Designing a minibinder for an HTH cro/C1-type protein

A lone tryptophan sits in a loop near the start of the target, an HTH cro/C1-type domain-containing protein from Betaproteobacteria. It belongs to a largely helical site, faced here by a 64-residue binder with three helices.

Target sequence: MSSKPEVWGVPPGFGQRLKEERTRLGKSQVEFAQAGGVGRLSQIQYEGETTSPTTRYLSGIAKVGADLTYLLLGARSNIAKLTLAQEERIERLAFDLVENYAKTQPGGQLGAESRHILYRVFRSSLMQVEAGALPADFDPASLIPSYQVTSIQE

Starting binder: DSSSSDYEKLRKKAKDKAAELFKKFIEEGKVSDEDILLFFLLLIFAYGPPNNDNMEPFLKFLLQ

All structures are computed, and each binding verdict is read from those models rather than measured. Every step makes swaps in the current lead, initially the starting binder, and is compared with it.

Step 1. Problem: What follows from N to H at position 51 and F to Y at 58? Solution: Binding is predicted to stay about level, so the lead stands. Loop position 51 gives up a faint touch on target L73. In helix 3, Y58 keeps target L72 but trades L58 for V10 and P11, while binder M55 loses L73. Gains and losses may cancel.

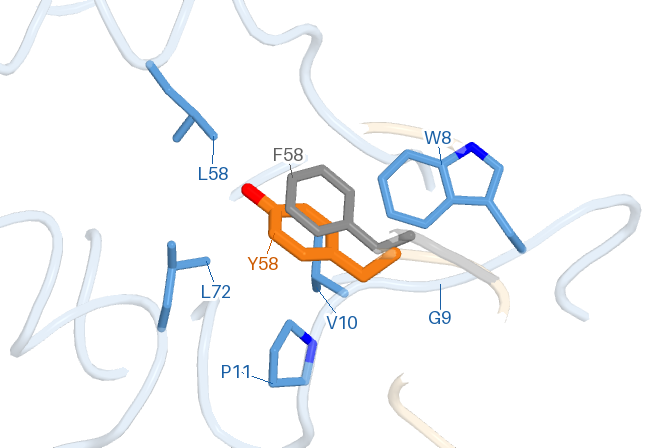
F to Y at binder position 58 near target P11, L58 and L72, with the old side chain gray, the new one orange and target residues blue. Dashes in these pictures mark polar contacts in a single prediction; only those that persist from model to model count as bonds in the text.

Step 2. Problem: How does N to S at position 54 fare? Solution: Predicted binding hardly moves, and the swap is dropped. In helix 3, N54 only grazes target P11 and P12, so serine's lack of a lasting contact probably costs little.

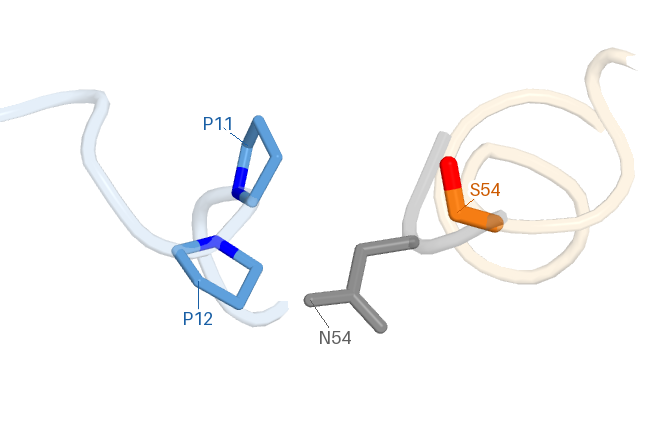
N to S at binder position 54 beside target P11 and P12.

Step 3. Problem: What about V to A at position 31 with F to Q at 40? Solution: The pair is predicted to strengthen binding and becomes the current lead. Loop residue A31 rests on target I117, where valine merely brushed R120. In helix 2, F40 lay against target S124, S125 and Q128; Q40 hydrogen-bonds to S124. An amide plausibly suits this polar patch, though either swap could be responsible.

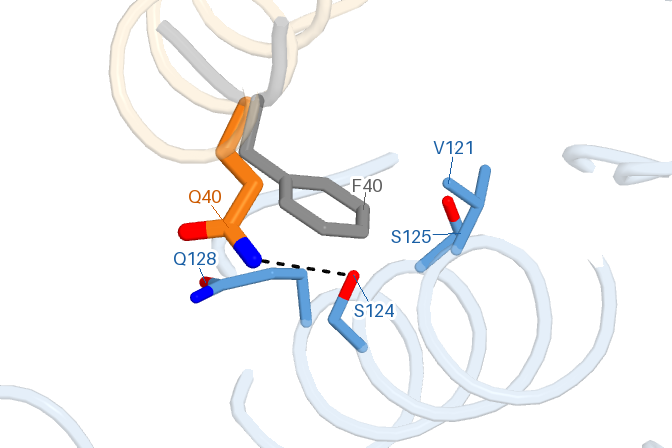
F to Q at binder position 40 near target S124, S125 and Q128.

Step 4. Problem: What comes of E to Y at position 34 and P to L at 49? Solution: This design is predicted to bind worse and is discarded. In helix 2, E34 meets target T55 and R56, but tyrosine keeps only T55. Binder D33 also loses its salt bridge to K63, and binder L37 leaves L58 and S59. Loop position 49 skims target A133 either way, which casts suspicion on removing the acid.

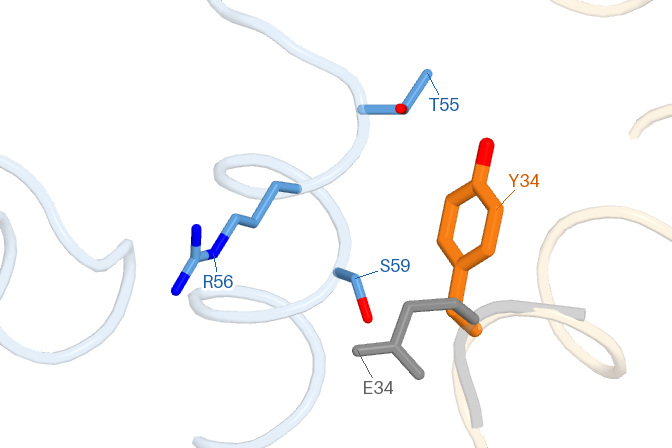
E to Y at binder position 34 near target T55, R56 and S59.

Step 5. Problem: How do E to S at position 34 and Y to R at 47 compare? Solution: They are predicted to weaken binding sharply, and neither is kept. No reliable bound arrangement emerges, so the new contacts are unknown. Helix 2 gives up both an acid beside target R56 and a ring against P135 and F138; either might matter.

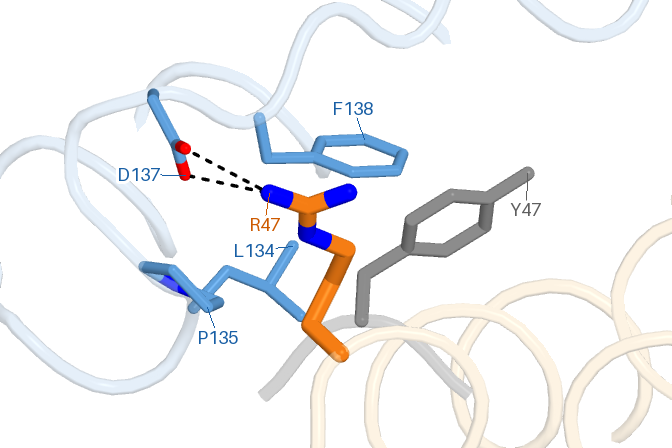
Y to R at binder position 47 near target P135 and F138.

Step 6. Problem: What do L to F at position 41 and F to Y at 61 do? Solution: Predicted binding is much the same, leaving the lead in place. F41 in helix 2 adds target L68 to L72. Y61 in helix 3 keeps target W8 and exchanges T54 for E6 and T55. Binder P57 loses W8, and binder F58 its backbone hydrogen bond to G9, perhaps offsetting the gains.

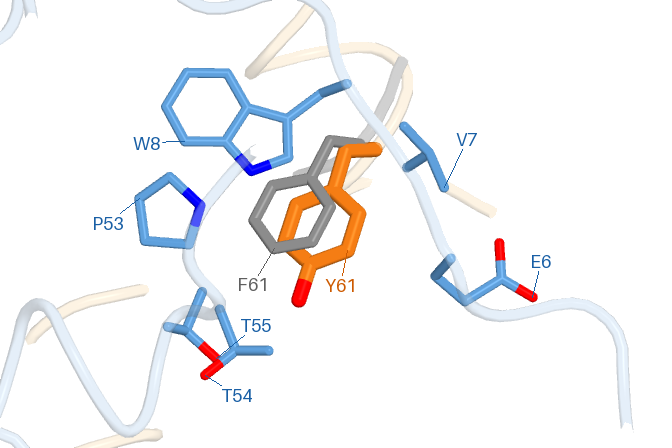
F to Y at binder position 61 near target E6, W8 and T55.

Step 7. Problem: What happens with E to K at position 34 and I to V at 36? Solution: The pair is predicted to diminish binding greatly and is rejected. The model finds no dependable placement. I36 only brushed target I117 and R120, so the likelier cause is a positive lysine replacing the acid beside target R56.

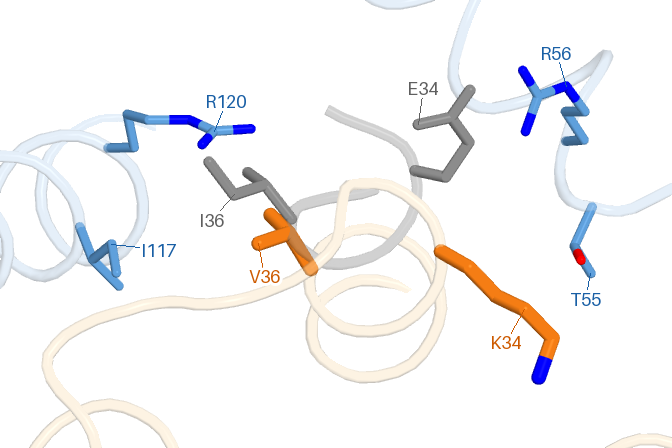
E to K at binder position 34 and I to V at 36, with target T55, R56, I117 and R120.

Step 8. Problem: How does Y to P at position 47 fare? Solution: Proline is predicted to weaken binding, so tyrosine stays. The ring covered target P135 and F138, whereas proline scarcely reaches F138. In helix 1, binder F22 also trades target V121, F122 and L143 for Y101. Losing the ring, or the backbone flexibility proline removes, may unsettle the wider fit.

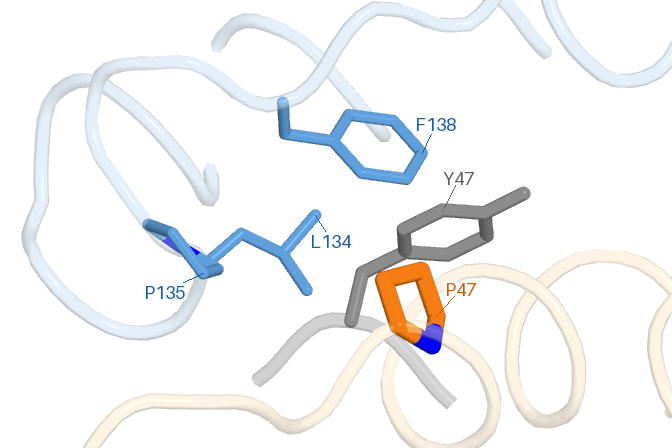
Y to P at binder position 47 near target P135 and F138.

Step 9. Problem: What does P to I at position 57 bring? Solution: No real change in binding is predicted, and the lead holds. In helix 3, proline lay on target W8; isoleucine just grazes G9, and binder F58 loses its backbone hydrogen bond to G9. These contacts appear dispensable.

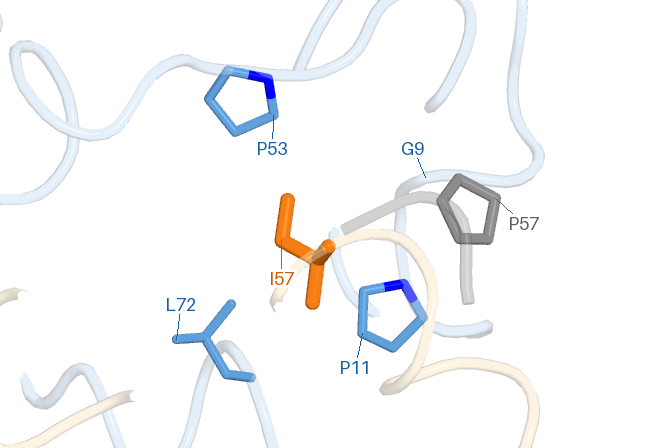
P to I at binder position 57 near target G9 and P11, with the old binder overlaid on the new pose.

Step 10. Problem: What about L to Y at position 43 with F to W at 45? Solution: The result is predicted to bind worse and is set aside. Y43 retains target F138 and L143 but loses L134, while W45 newly reaches L73. Binder F22 again leaves V121, F122 and L143 for Y101. Added bulk on helix 2 may displace helix 1.

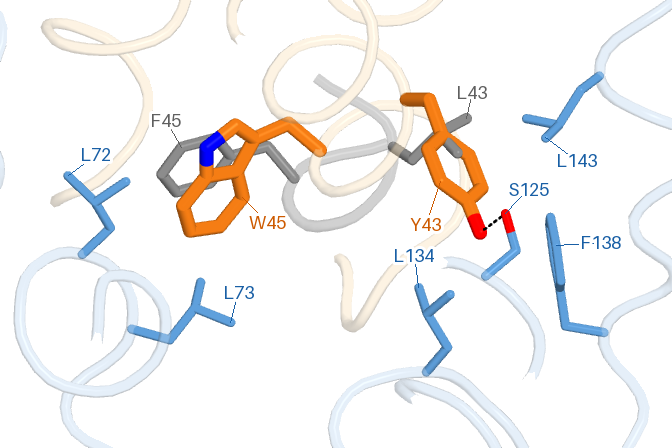
L to Y at binder position 43 and F to W at 45, with target L73, L134, F138 and L143.

Step 11. Problem: What follows from F to M at position 22 and K to S at 60? Solution: Together they are predicted to boost binding, giving a new lead. M22 keeps target V121 and L143 but sheds L118, F122 and I144. Position 60 in helix 3 has no lasting contact before or after. Flexible methionine can suit a hydrophobic surface, but the contacts do not explain the gain.

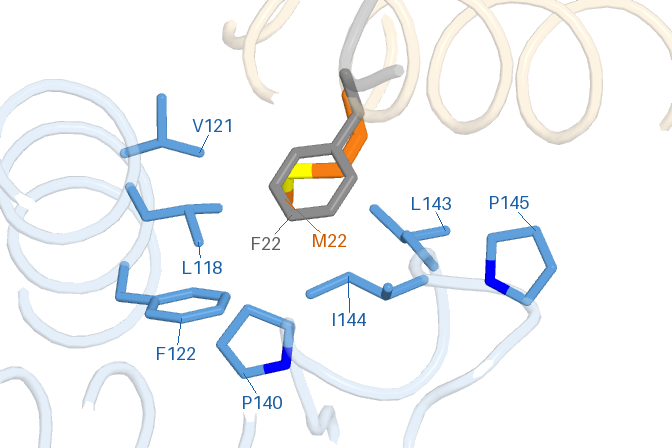
F to M at binder position 22 among target L118, V121, F122 and L143.

Step 12. Problem: How do L to P at position 43 and N to Q at 54 fare? Solution: This design is predicted to bind better and takes the lead. P43 keeps target L134, releasing F138 and L143, and Q54 makes no stable contact. Binder A18 gains L143, Q40 gains a backbone hydrogen bond to Q128, and F58 moves onto W8. A compact proline may let the helices settle differently, though its effect is not isolated.

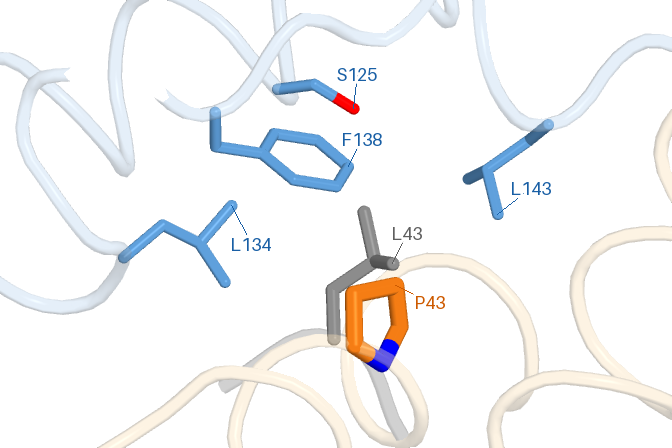
L to P at binder position 43 near target L134, F138 and L143.

Step 13. Problem: What comes of A to G at position 18 and F to W at 25? Solution: These helix 1 swaps are predicted to diminish binding severely and are dropped. Glycine loses alanine's contact with target L143, while W25 meets I117 and V121 as phenylalanine did. Binder M22 and I26 also lose hydrophobic contacts. Glycine may loosen the helix, or tryptophan may crowd it.

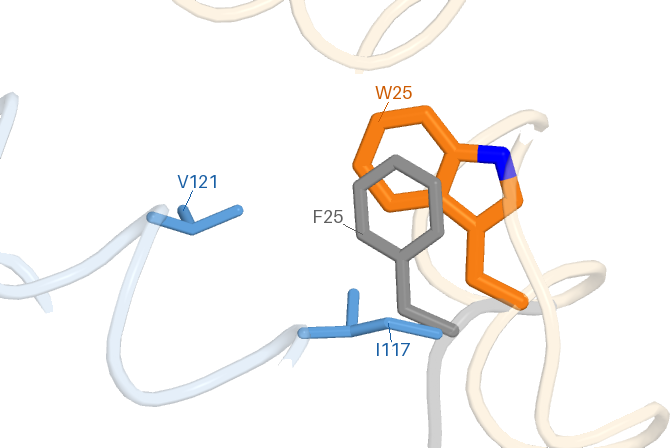
F to W at binder position 25 against target I117 and V121.

Step 14. Problem: What do D to E at position 33 and I to H at 36 do? Solution: They are predicted to weaken binding, so the lead is unchanged. In helix 2, E33 still touches target K63 but lacks the salt bridge, and H36 loses isoleucine's light contact with I117, R120 and V121. The longer acid may place its charge poorly, although histidine could share the blame.

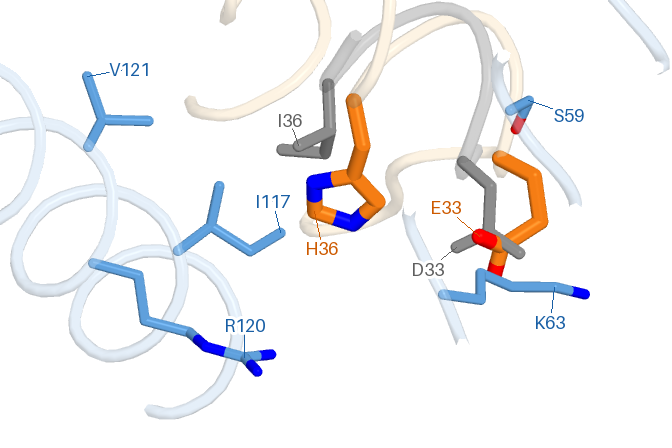
D to E at binder position 33 and I to H at 36, with target K63, I117, R120 and V121.

Step 15. Problem: How does E to K at position 56 compare? Solution: The swap is predicted to strengthen binding and joins the lead. Neither residue at this helix 3 position holds a target contact. Binder M22 gains target L118, and I44 takes over L134 from P43. The charge reversal seems to act indirectly, for reasons the contacts leave open.

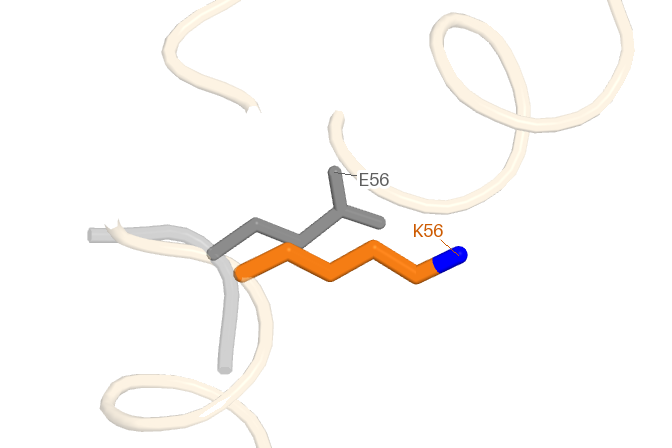
E to K at binder position 56, with no target residue close enough to draw.

Step 16. Problem: What happens with M to F at position 22 and F to A at 39? Solution: Binding is predicted to remain similar, and neither swap is kept. F22 meets the same target residues that methionine now does: L118, V121, F122, L143 and I144. In helix 2, A39 keeps V121 but loses L143. Either side chain seems workable at 22, depending on its neighbors.

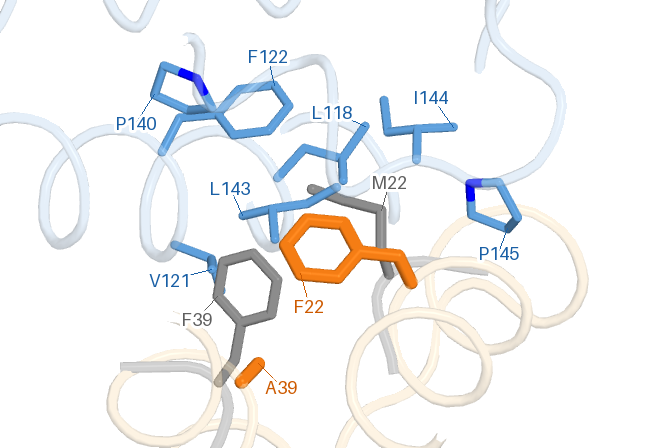
M to F at binder position 22 and F to A at 39, near target V121, F122 and L143.

The best design comes from step 15 and carries the swaps of steps 3, 11, 12 and 15. It is predicted to bind far better than the start, with a confidently modelled interface.

Final binder: DSSSSDYEKLRKKAKDKAAELMKKFIEEGKASDEDILLFQLLPIFAYGPPNNDQMKPFLSFLLQ

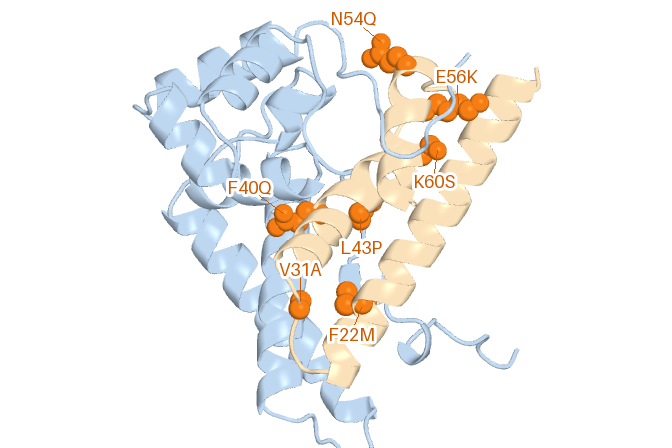
The final complex, with the target pale blue, the binder pale orange and side chains that differ from the start as orange spheres.

For this target, the predictions favor hydrophobic binder residues at 18, 22, 25 and 26 against the surface formed by target I117, L118, V121, F122, L143 and I144. They favor tyrosine at 47 over target P135 and F138 and, on evidence from paired swaps, compact residues at 31 and 43 and glutamine at 40 facing S124 and Q128. Binder D33 pairs with target K63, and E34 hydrogen-bonds to T55 and the backbone of R56; every design replacing either acid has poorer predicted binding. Binder L41, F58 and F61 cover target L72 and W8, where other large, mostly nonpolar side chains seem tolerated. Lysine is favored over glutamate at 56. The predictions argue against proline at 47, glycine at 18 combined with tryptophan at 25, and enlarging 43 and 45 together.